# Designing a minibinder against the toxin RelE

The target is the addiction module toxin RelE from Hyphomicrobiales, or possibly one domain of it. The site considered here comprises a strand near its N-terminus and the helices and loops that follow.

Target sequence: MPRLVLSRQAARFLEALPTKQARQIAEKIAALAENPDAPASEPLRGYAPMRRLKAGEFRIVFVVEQDVLEIRLIGKRNDDEIYKALARALRK

Starting 93-residue minibinder: QSPLNNDEFRTALAKKLKAVVGDDYIPFAHVDGDALYYRLIERRSKSGKDKMFIVSATGELRQKGPASPEDKARLEEAARVAQEALKEAIAAQ

All structures and binding effects here come from computational prediction, not from experiment. The starting design, which the model cannot place reliably on the target, serves as the initial best design so far.

## Candidate 1: p.Asp7Glu + p.Arg43Trp

Predicted binding under p.Asp7Glu + p.Arg43Trp is impaired. The binder gains a longer acid in its first helix and an aromatic loop residue. Its placement is uncertain before and after, so contacts cannot explain the decline. The starting design stays.

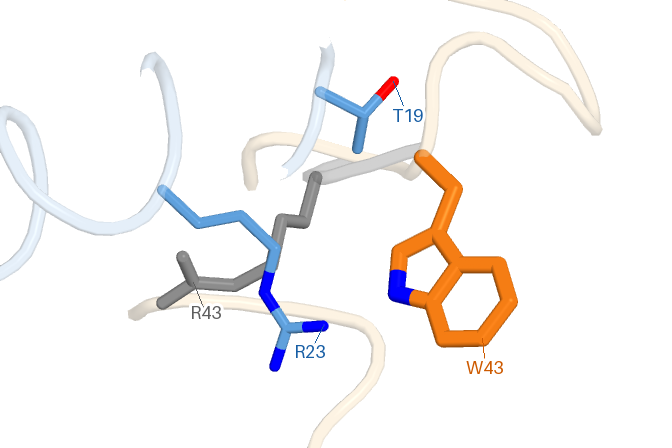
The binder's p.Arg43Trp near target Thr19 and Arg23, with the old binder overlaid on the new pose; old side chains are gray, new ones orange and target residues blue. Throughout, dashed lines are the polar contacts of just the one model drawn; the discussion ignores those that don't recur across predictions.

## Candidate 2: p.Arg39Ile + p.Asp50Phe

Predicted affinity after p.Arg39Ile + p.Asp50Phe is reduced. Hydrophobic residues replace charges in the binder's second strand and a loop, but no dependable pose emerges to interpret. Neither mutation is kept.

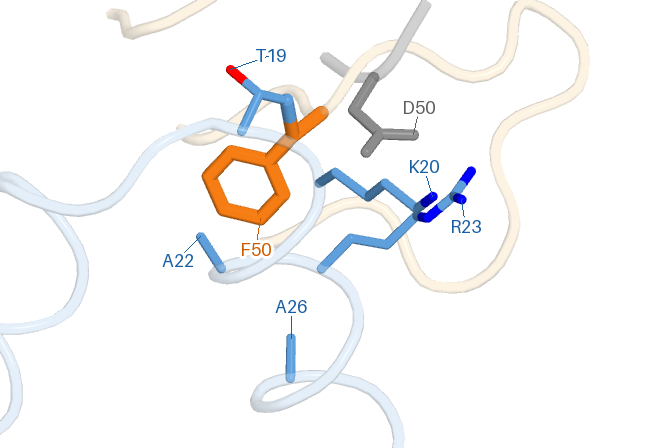
The binder's p.Asp50Phe with target Thr19, Lys20, Ala22, Arg23 and Ala26.

## Candidate 3: p.Ala29Gln + p.Arg39Tyr

For p.Ala29Gln + p.Arg39Tyr, the computed effect on binding is strongly favorable. A defined interface appears. Gln29, in the binder's first strand, rests against and hydrogen-bonds to target Arg3, while its backbone pairs with target Leu4 and Leu6. Binder Tyr39 lies against target Leu6, Ala11 and Glu15 and hydrogen-bonds to that glutamate.

Tyrosine plausibly suits this mixed patch because it combines a nonpolar ring with a polar tip. The credit cannot be divided, and both mutations enter the best design so far.

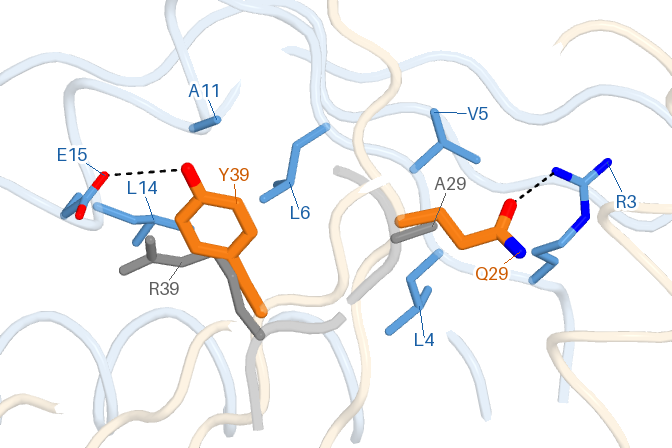
The binder's p.Ala29Gln + p.Arg39Tyr with target Arg3, Leu4, Val5, Leu6, Ala11, Leu14 and Glu15.

## Candidate 4: p.Ile26Met + p.Lys51Tyr

Consider p.Ile26Met + p.Lys51Tyr. It greatly hurts predicted binding. In the binder's first strand, Ile26 sits against target Ala26, Glu27 and Ala30, whereas methionine keeps Ala30 and otherwise shifts to Leu4. Third-strand position 51 only grazes target Thr19 with either residue. Branched isoleucine may fit the helix surface better, though the tyrosine could also cost something. Both are discarded.

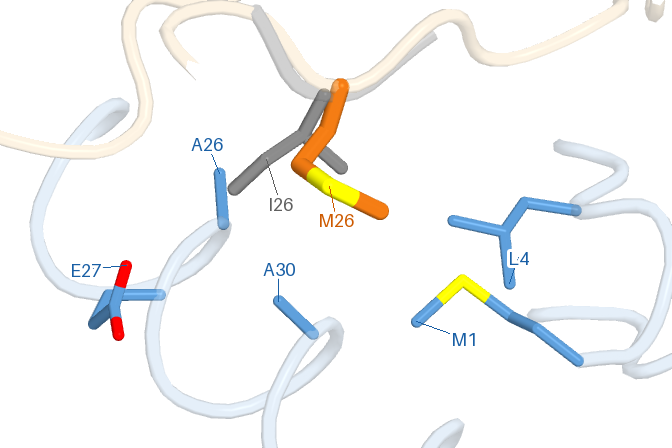
The binder's p.Ile26Met with target Met1, Leu4, Ala26, Glu27 and Ala30.

## Candidate 5: p.Asp50Glu + p.Arg62Asn

Modelled binding under p.Asp50Glu + p.Arg62Asn is impaired. Like aspartate, the binder's Glu50 contacts target Thr19, Lys20 and Arg23 and forms a salt bridge with Arg23. In the fourth strand, however, short, neutral Asn62 loses the arginine's salt bridge to target Glu15. That loss is the likelier cause, and the pair is dropped.

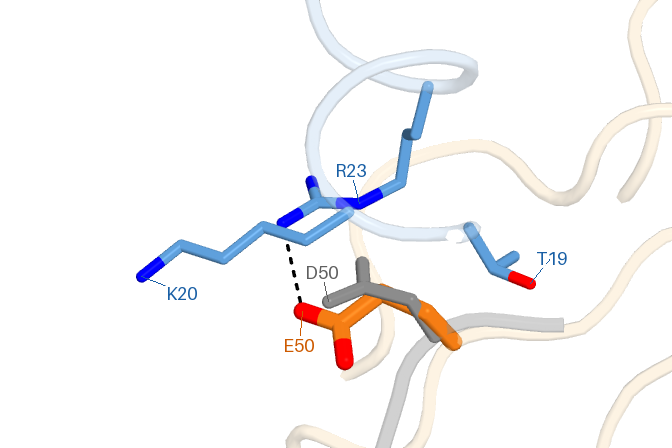
The binder's p.Asp50Glu with target Thr19, Lys20 and Arg23.

## Candidate 6: p.Asp32Gln + p.Arg43His

Expected affinity after p.Asp32Gln + p.Arg43His is reduced. Gln32, in the binder's first strand, lies more fully against target Arg8 than aspartate does, but carries no complementary charge. His43 gives up the arginine's salt bridge with target Glu34 and merely brushes Glu27. Weaker charge pairing may explain the result. Neither mutation stays.

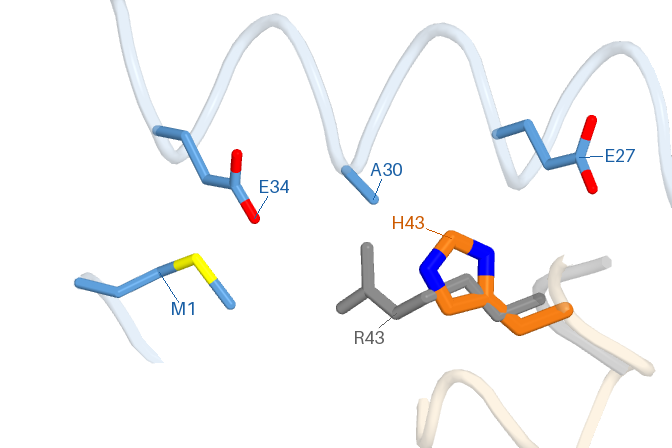
The binder's p.Arg43His with target Met1, Glu27, Ala30 and Glu34.

## Candidate 7: p.Phe28Trp + p.Arg43Thr

The prediction rates the effect of p.Phe28Trp + p.Arg43Thr on binding as strongly unfavorable. Phe28, in the binder's first strand, normally nestles among target Leu4, Leu6, Ala26 and Ile29. The candidate has no reliable pose. Tryptophan may be too bulky for this hydrophobic patch, and threonine cannot reproduce Arg43's salt bridge. Both are rejected.

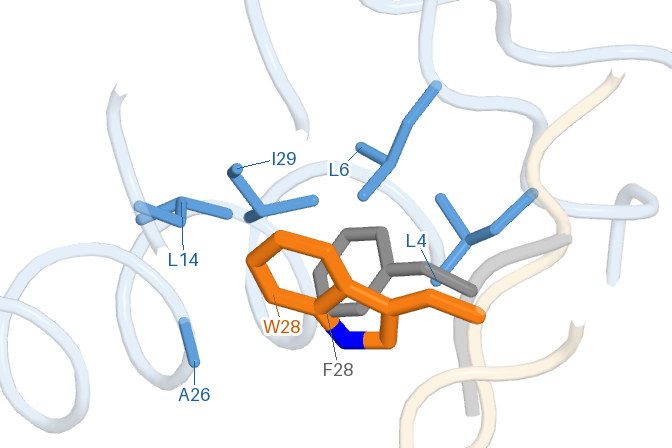
The binder's p.Phe28Trp with target Leu4, Leu6, Leu14, Ala26 and Ile29.

## Candidate 8: p.Asp7Glu + p.Lys64Ser

Take p.Asp7Glu + p.Lys64Ser. It hardly changes predicted binding. Either acid at binder position 7 forms a salt bridge with target Arg3. In the fourth strand, Lys64's hydrogen bonds to the backbone of target Glu15 and Leu17 give way to serine bonding with Thr19. One polar contact may compensate for another. The best design so far is unchanged.

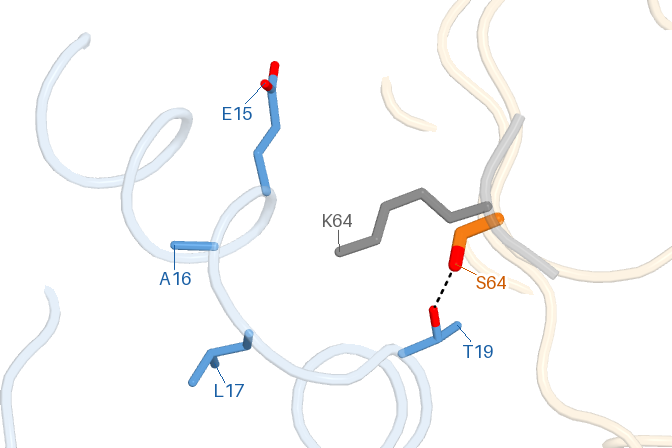
The binder's p.Lys64Ser with target Glu15, Ala16, Leu17 and Thr19.

## Candidate 9: p.Phe28Lys + p.Arg62Glu

Predicted binding under p.Phe28Lys + p.Arg62Glu is severely impaired. The model can no longer place the binder with confidence. Lysine brings charge where phenylalanine meets a hydrophobic patch, and glutamate replaces the partner of target Glu15 with a like charge. Either could be damaging, and neither is kept.

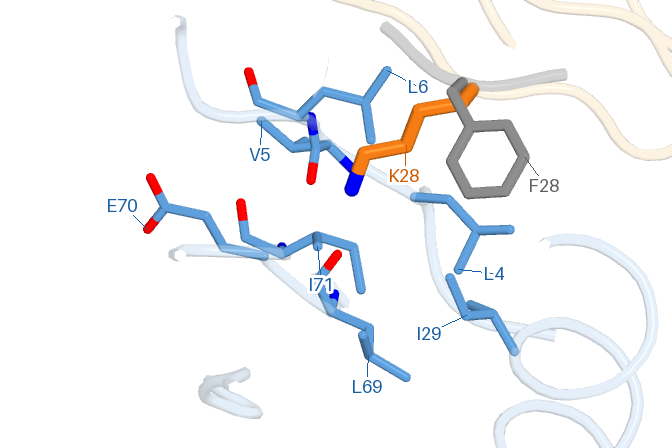
The binder's p.Phe28Lys, overlaid on the earlier design's pose, with target Leu4, Val5, Leu6, Ile29, Leu69, Glu70 and Ile71.

## Candidate 10: p.Arg43Tyr + p.Asp50Lys

Computed affinity after p.Arg43Tyr + p.Asp50Lys is sharply reduced. The pose becomes uncertain. These binder loop positions ordinarily form salt bridges with target Glu34 and Arg23, respectively. Tyrosine lacks the needed charge, and lysine would probably be repelled by target Lys20 and Arg23. The original residues remain.

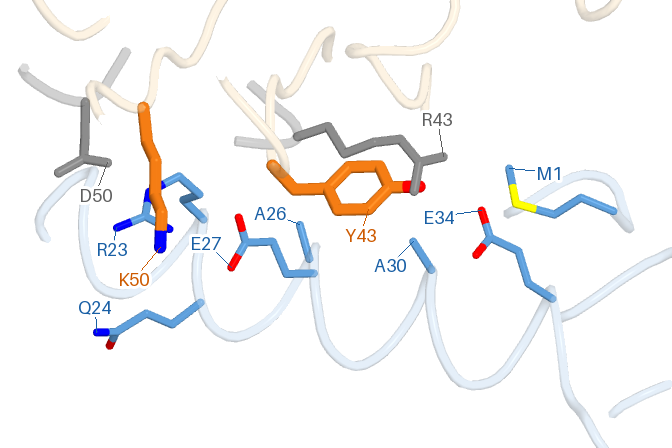
The binder's p.Asp50Lys + p.Arg43Tyr, overlaid on the earlier design's pose, with target Met1, Arg23, Gln24, Ala26, Glu27, Ala30 and Glu34.

## Candidate 11: p.Ile41Leu + p.Arg62Asp

For p.Ile41Leu + p.Arg62Asp, the modelled effect on binding is unfavorable. Ile41, in the binder's second strand, touches target Arg23 and Ala26; leucine touches Ala22 and Ala26. Asp62 makes no lasting target contact. Asparagine, glutamate and aspartate at position 62 all accompany declines, suggesting that the bridge to target Glu15 matters, although none is tested alone. The pair is set aside.

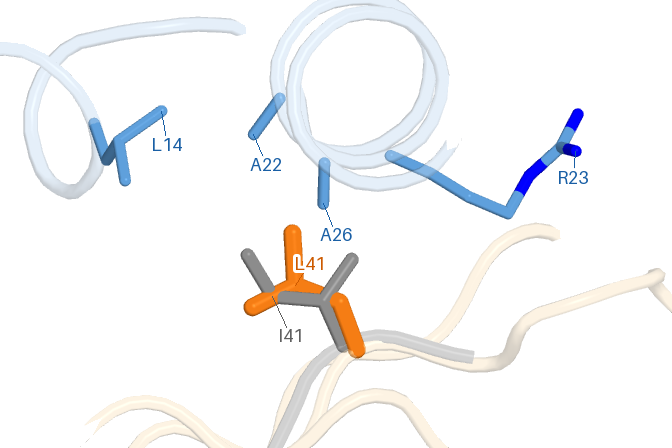
The binder's p.Ile41Leu with target Leu14, Ala22, Arg23 and Ala26.

## Candidate 12: p.Tyr39Asp + p.Arg43Gly

Now consider p.Tyr39Asp + p.Arg43Gly. It badly hurts predicted binding. Binder Asp39 retains contact with target Leu6 but loses Ala11 and Glu15, while Gly43 abandons the Glu34 bridge and only skims Arg23 and Glu27. Binder His30 also loses its hydrogen bond to the target's Leu6 backbone and its contact with Arg8. Removing these large side chains seems to loosen neighboring interactions too. Both mutations are discarded.

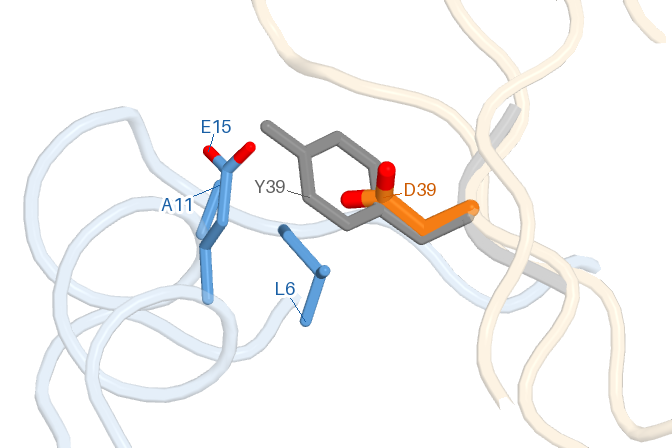
The binder's p.Tyr39Asp with target Leu6, Ala11 and Glu15.

## Candidate 13: p.Tyr39Glu + p.Ile41Met

Expected binding under p.Tyr39Glu + p.Ile41Met is greatly impaired. No trustworthy pose remains. Like aspartate, glutamate at binder position 39 removes the ring and could repel target Glu15. Methionine may also disturb the fit that Ile41 has against target Arg23 and Ala26. Neither is carried forward.

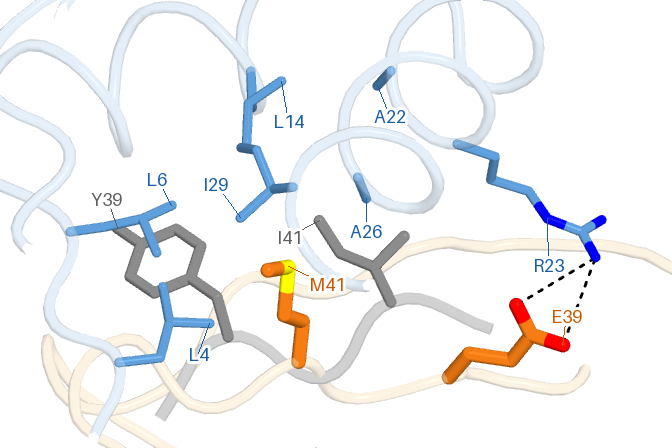
The binder's p.Ile41Met + p.Tyr39Glu with target Leu4, Leu6, Leu14, Ala22, Arg23, Ala26 and Ile29.

## Candidate 14: p.Gln29Glu + p.Val55Ile

Predicted affinity after p.Gln29Glu + p.Val55Ile is improved. Binder Glu29 preserves the backbone pairing, turns the hydrogen bond with target Arg3 into a salt bridge, and also touches Val5. Third-strand position 55 has no persistent target contact with either residue. The new charge pair is the likelier explanation, and both mutations join the best design so far.

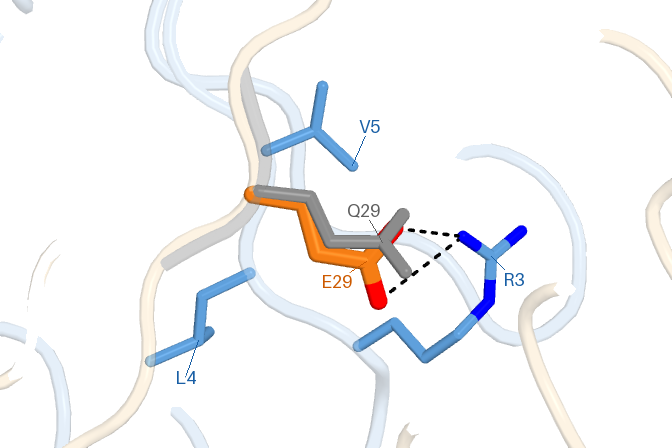
The binder's p.Gln29Glu with target Arg3, Leu4 and Val5.

## Candidate 15: p.Asp7Gln + p.Met52Thr

The computed effect of p.Asp7Gln + p.Met52Thr on binding is essentially null. Binder Gln7 trades the salt bridge with target Arg3 for a hydrogen bond. In the third strand, Thr52 loses methionine's contact with target Glu15 and only grazes Thr19. Both positions appear tolerant, perhaps because other residues still engage Arg3 and Glu15. The best design so far stands.

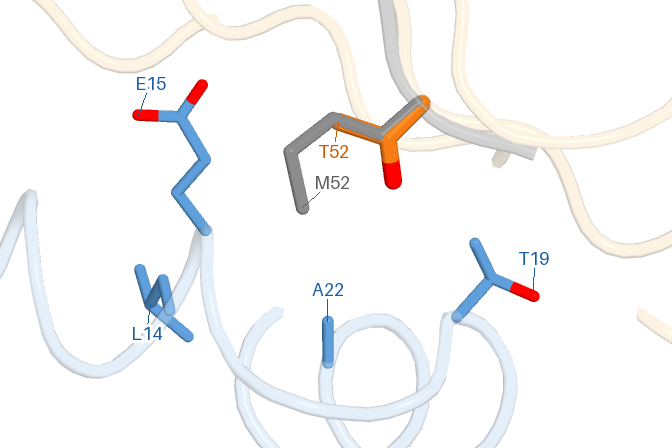
The binder's p.Met52Thr with target Leu14, Glu15, Thr19 and Ala22.

## Candidate 16: p.Arg10Gln + p.Arg44Phe

Turn to p.Arg10Gln + p.Arg44Phe. It hurts predicted binding. Arg10, in the binder's first helix, holds a like charge near target Arg3, whereas glutamine rests against that residue and hydrogen-bonds to it. Loop position 44 lightly touches target Arg23 and Glu27 either way. These seemingly benign changes in contact do not explain the decline. Both arginines stay.

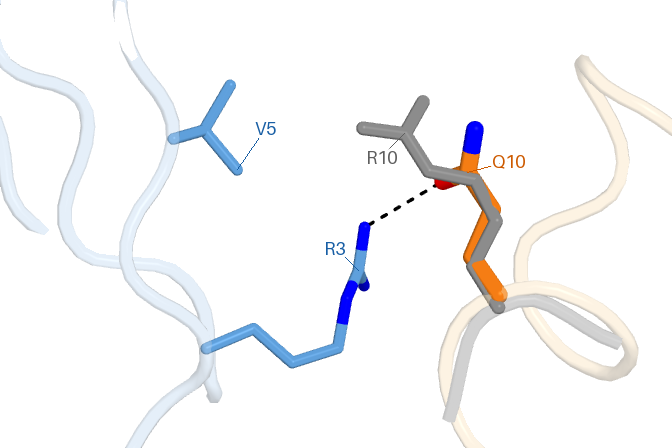
The binder's p.Arg10Gln with target Arg3 and Val5.

## Candidate 17: p.Glu29Gln + p.His30Tyr

Modelled binding under p.Glu29Gln + p.His30Tyr is impaired. Binder position 29 returns from a salt bridge to a hydrogen bond with target Arg3. Beside it, His30 normally touches target Arg8 and Ala11 and hydrogen-bonds to the Leu6 backbone. Tyrosine extends the packing to Leu6 and Ser7 but loses that bond. The broader contact apparently cannot offset the polar losses, and the pair is dropped.

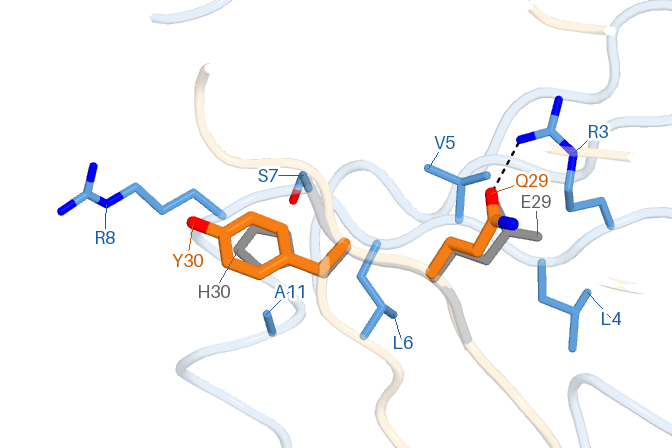
The binder's p.Glu29Gln + p.His30Tyr with target Arg3, Leu4, Val5, Leu6, Ser7, Arg8 and Ala11.

## Candidate 18: p.Glu29Ala + p.His30Leu

Expected affinity after p.Glu29Ala + p.His30Leu is reduced. Binder Ala29 keeps only the backbone pairing with target Leu4 and Leu6. Leu30 still touches target Arg8 and Ala11, but its side chain cannot hydrogen-bond. Strand pairing thus survives without these polar side chains, yet seems to benefit from them. Glu29 and His30 remain.

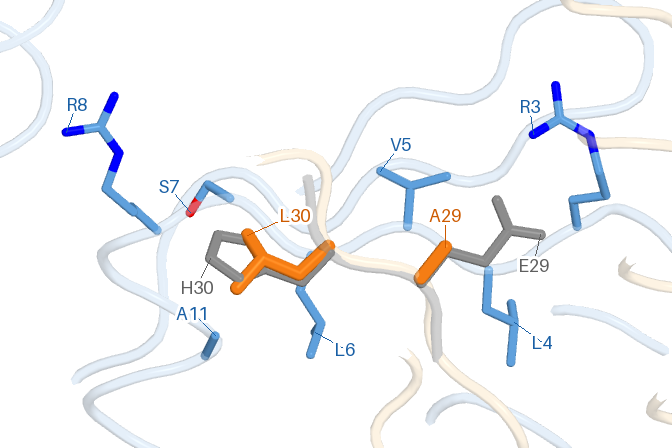
The binder's p.Glu29Ala + p.His30Leu with target Arg3, Leu4, Val5, Leu6, Ser7, Arg8 and Ala11.

## Candidate 19: p.Pro27Ile + p.Glu42Ser

The prediction rates the effect of p.Pro27Ile + p.Glu42Ser on binding as favorable. Before and after, binder position 27 only brushes target Leu4, and position 42 only brushes Arg23. Elsewhere, binder Arg44 now settles against Arg23. The mutated residues' own contacts do not explain the gain. Replacing proline might regularize the first strand, or serine in the second might let the adjoining loop shift. Both mutations are kept.

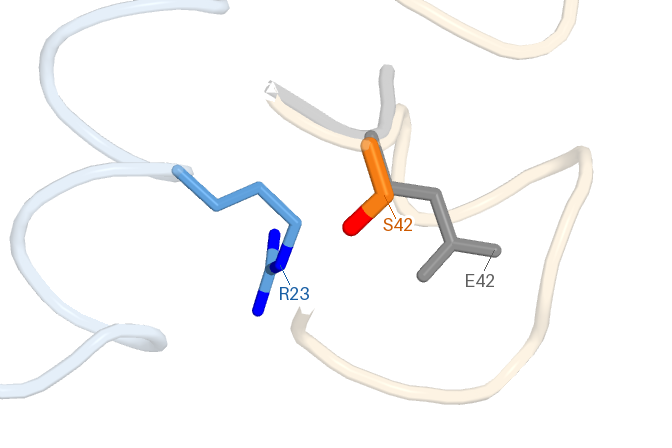
The binder's p.Glu42Ser with target Arg23.

## The resulting design

Candidate 19 is the best overall, with a confidently modelled interface and far better predicted binding than the start. It carries p.Pro27Ile + p.Ala29Glu + p.Arg39Tyr + p.Glu42Ser + p.Val55Ile.

Final sequence: QSPLNNDEFRTALAKKLKAVVGDDYIIFEHVDGDALYYYLISRRSKSGKDKMFIISATGELRQKGPASPEDKARLEEAARVAQEALKEAIAAQ

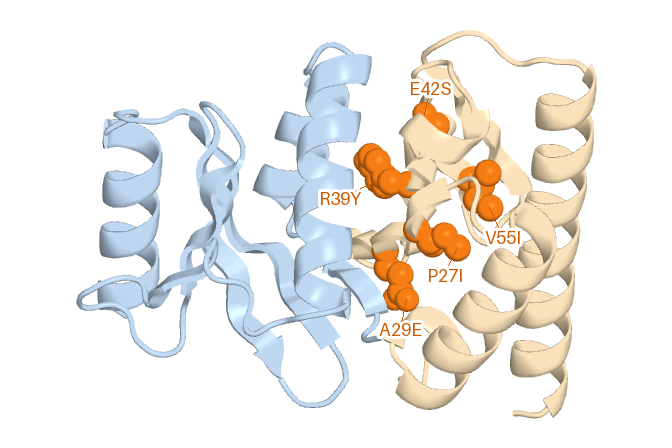
The whole final complex, with the target pale blue, the binder pale orange and side chains that differ from the start as orange spheres.

## What this target wants from a binder

The predictions favor a binder strand that pairs with the backbone of target Leu4 and Leu6. Along that strand, they favor branched Ile26 against the target helix, Phe28 in the hydrophobic patch, acidic Glu29 beside target Arg3, and His30 bonding to the target backbone. On the next strand, Tyr39 supplies a ring and hydroxyl for target Leu6, Ala11 and Glu15, while Ile41 covers Arg23 and Ala26.

Around this core, the predictions favor complementary charges: binder Arg43 with target Glu34, Asp50 with Arg23, Arg62 with Glu15 and, in the final model, Asp32 with Arg8. Binder positions 7, 52 and 64 tolerate the alternatives tried.

They disfavor added bulk or charge at binder position 28, acids at 39, loss of the polar contacts at 29 and 30, and removal or reversal of the charges at 43, 50 and 62. Because every candidate changes two residues, each of these single-position preferences remains an inference.